Shaping a minibinder against a YkgJ family protein

A lysine stands out on one helix of our target, a YkgJ family cysteine cluster protein from a Pyrinomonadaceae bacterium. It offers a binder both a charged tip to pair with and a hydrocarbon stem to lean against. All structures and outcomes here come from computation, with nothing measured in the lab.

Target sequence: MDQQRSEFGFPRTTCSCSACANNCRNLPGMLIPDDVARIARHLGYTDVMEFSRENLLASPGAIVLRDNQQVRIPTLVPQRGADGACKFLQNDLCTIHSVSPYGCAFFSEHESRTVGDKKSILGLIHITRDHQTNGRYSRIWSMLDSTNLKAIPPEAIRQRMRETSNSLSNSQPLPRASKPAAEPKHSGP

Starting binder: SEFDEMYEELIKFDKEFDKIYDEIKKSGGDSEKSREKLRKAWQKFLRLFQQFLNYAGFPVLFNQ

The two are predicted to dock like this:
């Protein structure tokens, strides 16, 4: 059963295809502020800081361009297991799928890149508000270890934004081009 | 506050963008005019987001 989060007004994805699972393996999605307590409660924690120390990392975050300057928006992400994949990925399945992080829950490899990028920015808007108000998410971020994360190069972000704009100018919405090898295992129910 | 106003403006335009995208999808949406409309909507969303970040004044961790 899908769970709708009131701050967004749209349901989480139910896709569990191999392409979506592989994305969790390589690029675990970011949490937004409401995710911290919700996931902690699902896993039986009563202390969100304890949950965060055991399960999250402080990422330097997404690079966005502001005029001719790069701005990073710090994010919380799941820790990686010994195999380098998301800690919550076991047997190619997300063990917290029903309460998965925003960055995992509201995206599908089968949606257009533009929609995915817009939803990513929407999540970053909520994160930015928490940082602006020195909220719990921001304070947790400051207290966690961030030394093991690699920053995404600014040019890669700039290129992604160009590709999204070019996709809107072309007939195809997705630069990833529905590759034949990445067939839509997301055939749904 | 200014910050809350910018947030509400972003959320309002997020819903407008979704309407534009859905209209284009329903019409089979592959005309040059439709793509240009969507591109302009995307660029406006990005501009509003950049303005929001400016009002936020939140500390940037890196500058390259």
């Amino acid at each position: 059963m899908d769970q709708q989060r009131s701050e967004f007004g749209f349901p989480r994805t139910t896709c569990s295809c191999s392409a979506c699972a592989n994305n969790c393996r390589n690029l675990p999605g970011m949490l937004i502020p409401d995710d911290v307590a919700r996931i902690a409660r699902h896993l039986g924690y009563t202390d969100v800081m304890e949950f965060s120390r055991e399960n999250l990392l402080a990422s330097p975050g997404a690079i966005v361009l502001r005029d001719n300057q790069q701005v990073r928006i710090p994010t919380l992400v799941p820790q990686r297991g010994a195999d380098g994949a998301c800690k919550f990925l076991q047997n190619d399945l997300c063990t917290i799928h029903s309460v998965s992080p925003y960055g995992c829950a509201f995206f599908s490899e089968h949606e257009s890149r533009t929609v995915g990028d817009k939803k990513s920015i929407l999540g970053l808007i909520h994160i930015t508000r928490d940082h602006q108000t020195n909220g719990r998410y921001s304070r947790i971020w400051s207290m966690l270890d961030s030394t093991n994360l690699k920053a995404i190069p600014p040019e890669a972000i700039r290129q992604r934004m160009r590709e999204t704009s070019n996709s809107l100018s072309n007939s195809q919405p997705l630069p990833r081009a529905s590759k034949p090898a990445a067939e839509p295992k997301h055939s749904g129910p | 506050s200014e910050f809350d106003e910018m947030y509400e403006e972003l959320i309002k335009f997020d819903k407008e963008f979704d309407k534009i995208y859905d209209e284009i999808k329903k019409s089979g949406g592959d005309s040059e005019k439709s793509r240009e409309k969507l591109r302009k909507a995307w660029q406006k969303f990005l501009r509003l987001f950049q303005q929001f970040l400016n009002y936020a004044g939140f500390p940037v961790l890196f500058n390259q």

The 64-residue binder has two helices and a tail. Its D14 and D18 form salt bridges with that lysine, K118, while its Y7, L10, F45, F49 and F52 gather around the target's I125. Each variant is compared with the parent sequence, meaning the best design so far.

What does F3Y/N54D do? The binder's F3 rests against target R129 and Q132, and its N54 hydrogen-bonds to target R66.

Result: The variant underperforms in silico and has no reliable pose. Aspartate might seem a natural partner for arginine, but neither change can be judged separately, and both are dropped.

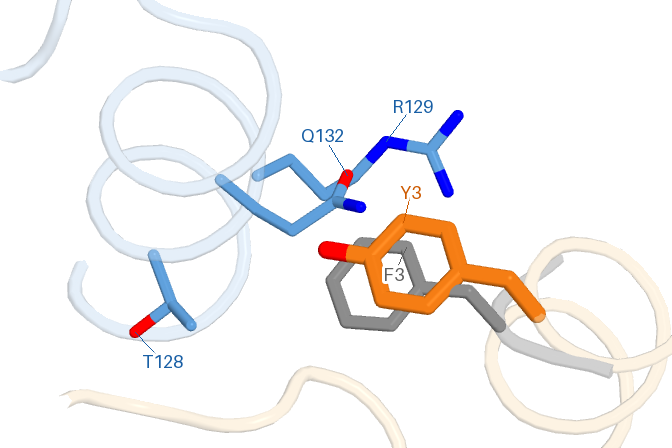
F3Y near target T128, R129 and Q132, with the old side chain gray, the new one orange and target residues blue. In every panel, a dashed line is a polar contact in that particular model; a bond that most other predictions lack is treated as absent in the text.

How about Y7Q/N63Q? Y7, on the binder's first helix, lies against target I125, H126 and R129, while N63 in the tail only grazes target Q69 and Q70.

Result: Binding is less likely, by the model, and the placement is uncertain. Losing the broad tyrosine ring is a plausible cause, since N63 has little contact to lose.

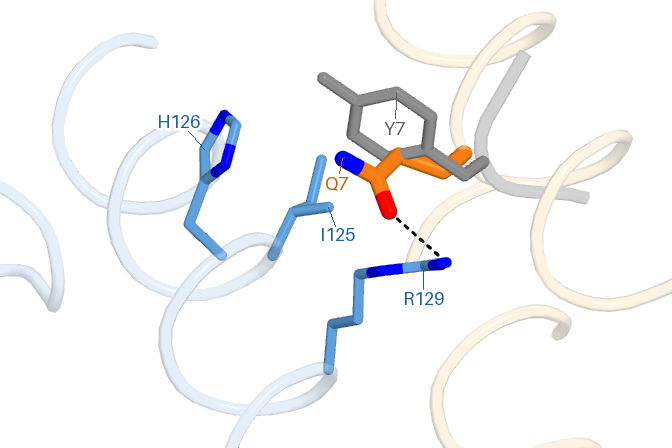
Y7Q beside target I125, H126 and R129.

What happens with L53Q/V60M? The binder's L53 sits among target V64, R66 and I73, and its V60 touches target V71.

Result: This pair underperforms by a wide margin in silico, with no dependable pose. Polar glutamine may suit these largely hydrophobic strand residues poorly, though the longer methionine could also interfere.

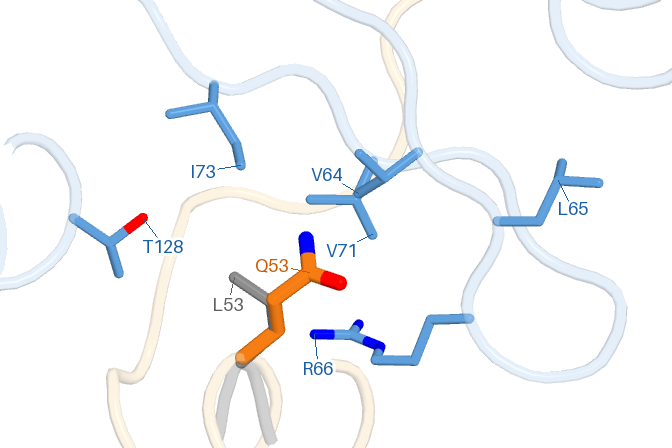
L53Q laid onto the parent's pose, near target V64, R66 and I73.

How does R39L/A56Q fare? The binder's R39 has no steady partner on the target, and its A56 makes a backbone hydrogen bond to target Q132.

Result: By the model, it is less likely to bind. No clear pose emerges, and since glutamine could make the same backbone bond, the contacts leave the reason open.

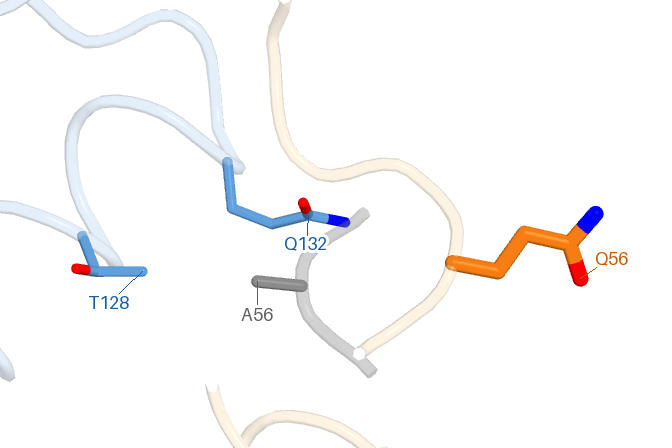
A56Q laid onto the parent's pose, near target T128 and Q132.

What comes of D14R/F17Q? Both binder residues touch target K118, and D14 adds its salt bridge and a contact with target L122.

Result: The variant is far less likely to bind, by the model, and cannot be placed reliably. Arginine puts a positive charge beside the lysine, and glutamine removes a ring from its stem. Either could be costly.

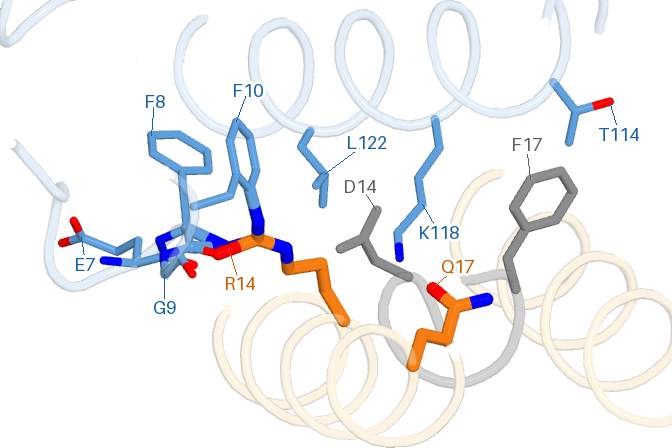
D14R/F17Q with target residues including T114, K118 and L122.

What about F3Y/D18E? The binder's F3 contacts target R129 and Q132, and its D18 is the other acid paired with target K118.

Result: Conservative as both changes are, the variant underperforms in silico and lacks a trustworthy pose. F3Y now features in two setbacks, which casts suspicion on its hydroxyl without isolating it.

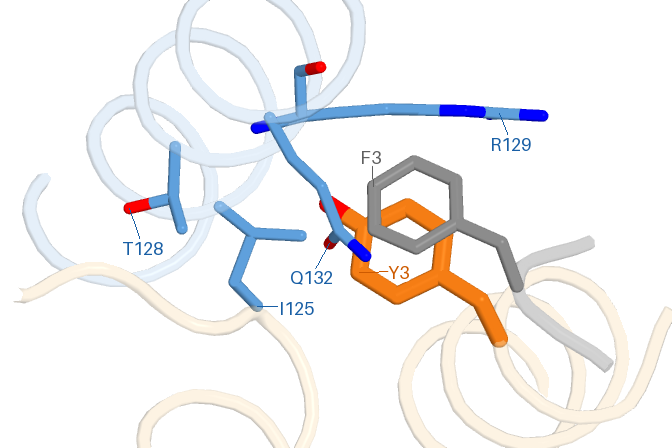
F3Y among target I125, T128, R129 and Q132.

Where does L53F/A56S lead? The binder's L53 meets target V64, R66 and I73, and the backbone of its A56 bonds to target Q132.

Result: Binding becomes much less likely, by the model, with no settled pose. Phenylalanine may be too bulky here, although serine could share the blame. The starting design remains the parent sequence.

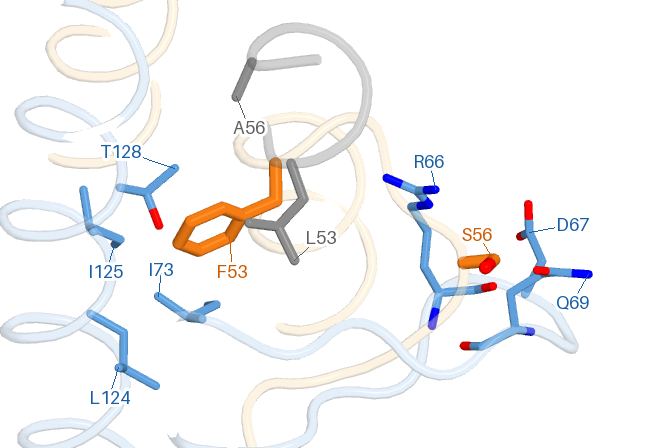
L53F/A56S laid onto the parent's pose, with target residues including R66, I73 and T128.

What does F62Y do alone? F62, in the binder's tail, just brushes target Q70.

Result: It outperforms the parent sequence in silico and is carried forward. Y62 has no steady target contact, but binder L53 gains a backbone hydrogen bond to target R66. The benefit may be indirect, perhaps through how the tail settles.

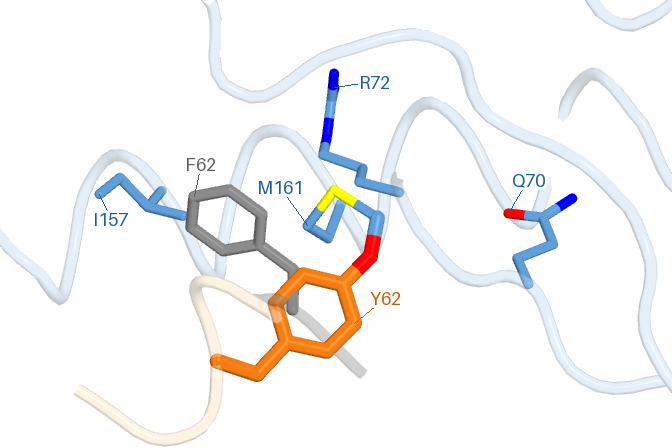
F62Y near target Q70 and R72, with the old binder laid onto the new pose.

How does I11M/P59G compare? The binder's I11 only skims target L122, I125 and H126, and its P59 lightly touches target R72 and P74.

Result: This variant is more likely to bind, by the model, and becomes the parent sequence. The pose shifts: M11 settles against target L122 and H126, G59 has no lasting contact, and binder D14 stops packing against K118. Methionine's longer reach may help, as may a more flexible tail.

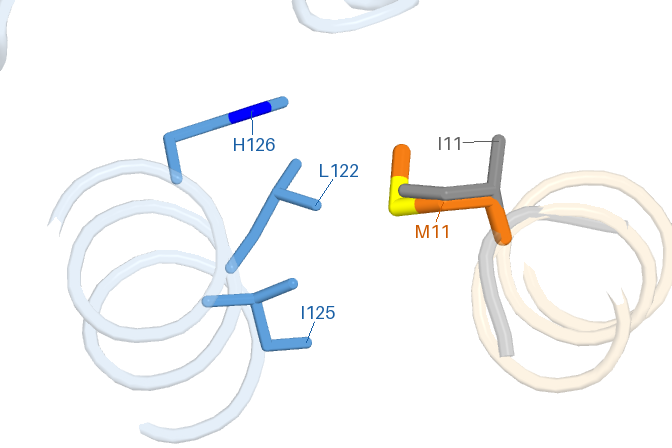
I11M beside target L122, I125 and H126, with the old binder laid onto the new pose.

What follows from D18P/R39N? The binder's D18 forms a salt bridge with target K118, while its R39 has no regular contact.

Result: The pair underperforms heavily in silico, leaving no credible pose. Proline removes the charge and tends to disrupt helices, making it the likelier culprit, though asparagine is also a poor helix former.

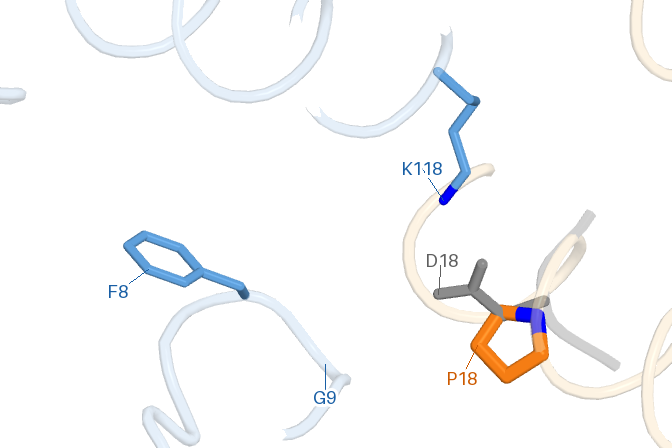
D18P laid onto the parent's pose, near target F8, G9 and K118.

And D30P? D30 lies in the loop between the binder's helices, with no steady hold on the target.

Result: By the model, binding is far less likely, so D30 stays. P30 has no steady contact either, but the interface rearranges. Binder D4 gains a salt bridge to target R129, and binder F45 and L53 pick up target I125 and I73, respectively. Meanwhile, binder W42 loses target T114, and the backbone hydrogen bonds from binder L53 and G57 to target R66 and Q132 disappear. A stiffer loop may alter how the helices sit.

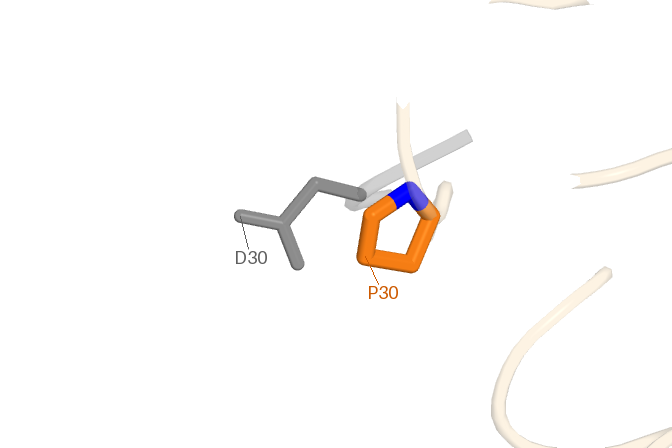
D30P with the old binder laid onto the new pose and no target residue close enough to draw.

What is the effect of Y7E/W42Q? The binder's Y7 now rests on target I125 and R129, and its W42 covers target T114, D117 and K118.

Result: In silico, the variant underperforms badly and finds no convincing pose. Removing aromatic rings from both helices probably costs more packing than the polar replacements can repay.

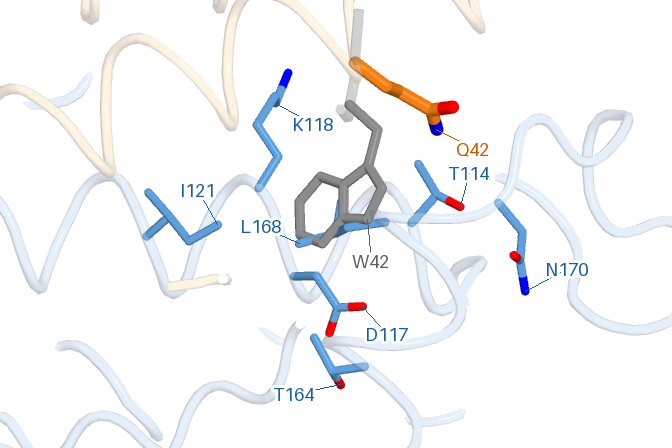
W42Q with target residues including T114, D117 and K118.

How does W42H/F45W play out? On the binder's second helix, W42 touches target T114, D117 and K118, and F45 touches target K118 and I121.

Result: It outperforms the parent sequence in silico, and both changes are kept. H42 still meets T114 and D117 and adds a hydrogen bond to D117. W45 hydrogen-bonds to the backbone of K118 and spreads over K118, I121, L122 and I125, while binder M11 also reaches I125. The smaller ring may make room for the larger, but neither change can be credited alone.

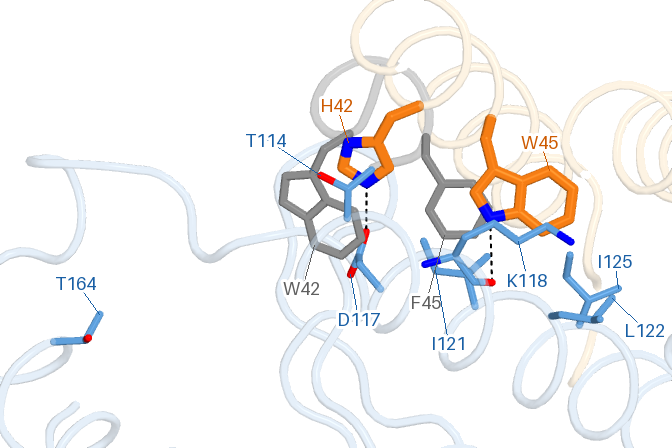
W42H/F45W with target residues including D117, K118, I121 and I125.

What does H42L do by itself? The binder's H42 lies against target T114 and D117, hydrogen-bonding to the latter.

Result: The variant is much less likely to bind, by the model. L42 touches target T114 and K118 but loses D117, and new contacts elsewhere with target L65 and I73 do not compensate. Histidine and tryptophan both offer a ring with an NH group, which probably suits the aspartate better than leucine's plain hydrocarbon.

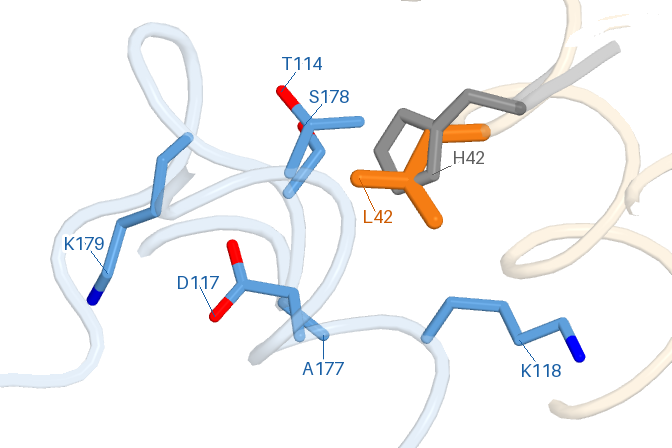
H42L with target residues including T114, D117 and K118.

What about D30K/H42L? The binder's D30 has no steady target partner, while its H42 engages target T114 and D117.

Result: This combination underperforms sharply in silico, and its pose is unresolved. H42L alone brings a large setback, so the lysine's own effect is unclear.

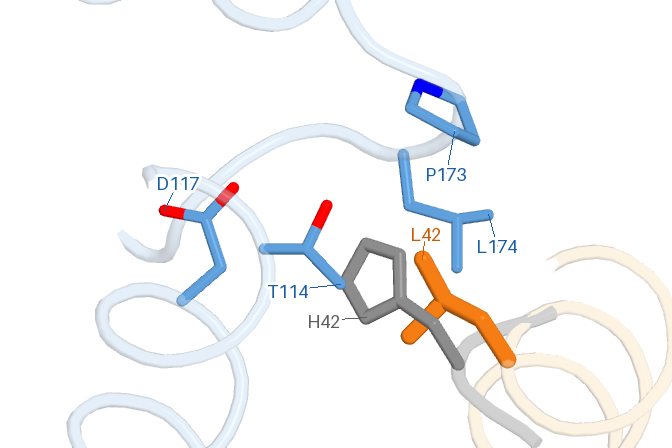
H42L near target T114, D117, P173 and L174.

How does A56T/F58W turn out? The binder's A56 now only grazes target T128 and Q132, while its F58 nestles against target T128 and H131.

Result: Binding is far less likely, by the model, and no firm pose appears. Two larger side chains may crowd the start of the tail, and neither is kept.

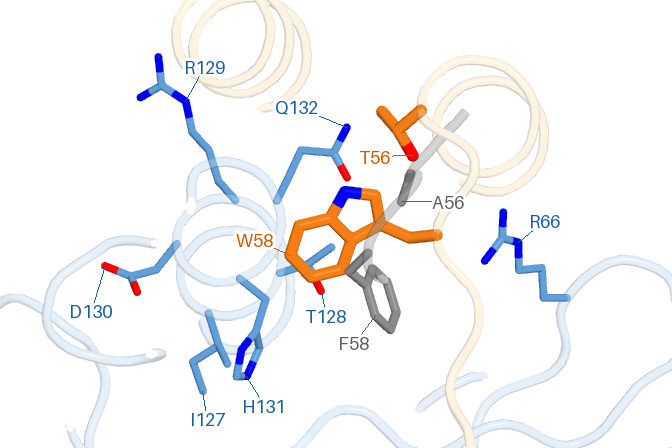
A56T/F58W laid onto the parent's pose, with target residues including T128, H131 and Q132.

The best design overall carries I11M/W42H/F45W/P59G/F62Y. It far outperforms the start in silico, and its interface is predicted with confidence.

Final binder: SEFDEMYEELMKFDKEFDKIYDEIKKSGGDSEKSREKLRKAHQKWLRLFQQFLNYAGFGVLYNQ

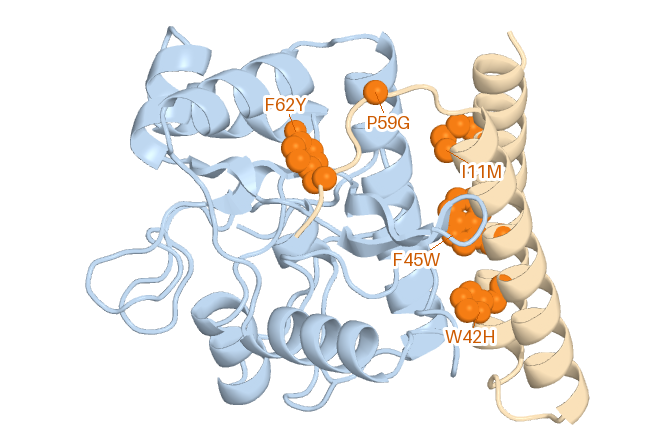
The final complex, with the target pale blue, the binder pale orange and side chains that differ from the start as orange spheres.

So what does this target want? Around its K118, the predictions favor acids at binder positions 14 and 18 and an aromatic ring at 17. They also favor histidine at 42 together with tryptophan at 45, rings that both pack and hydrogen-bond, to target D117 and the K118 backbone respectively.

Along the target's I121, L122 and I125, the modelled interface rests on hydrophobic and aromatic side chains: the binder's Y7, L10, M11, W45, F49 and F52. Binder F3 and F58 cover the helix's far end, from T128 to Q132. In the tail, tyrosine is favored at 62, where it ends up against target P74.

The clearest things to avoid, by the model, are leucine at binder position 42 and proline at 30. Paired changes also argue, less directly, against a positive charge facing K118, proline in the first helix, replacing L53, extra bulk at 56 and 58, and trading interface rings for flexible polar side chains.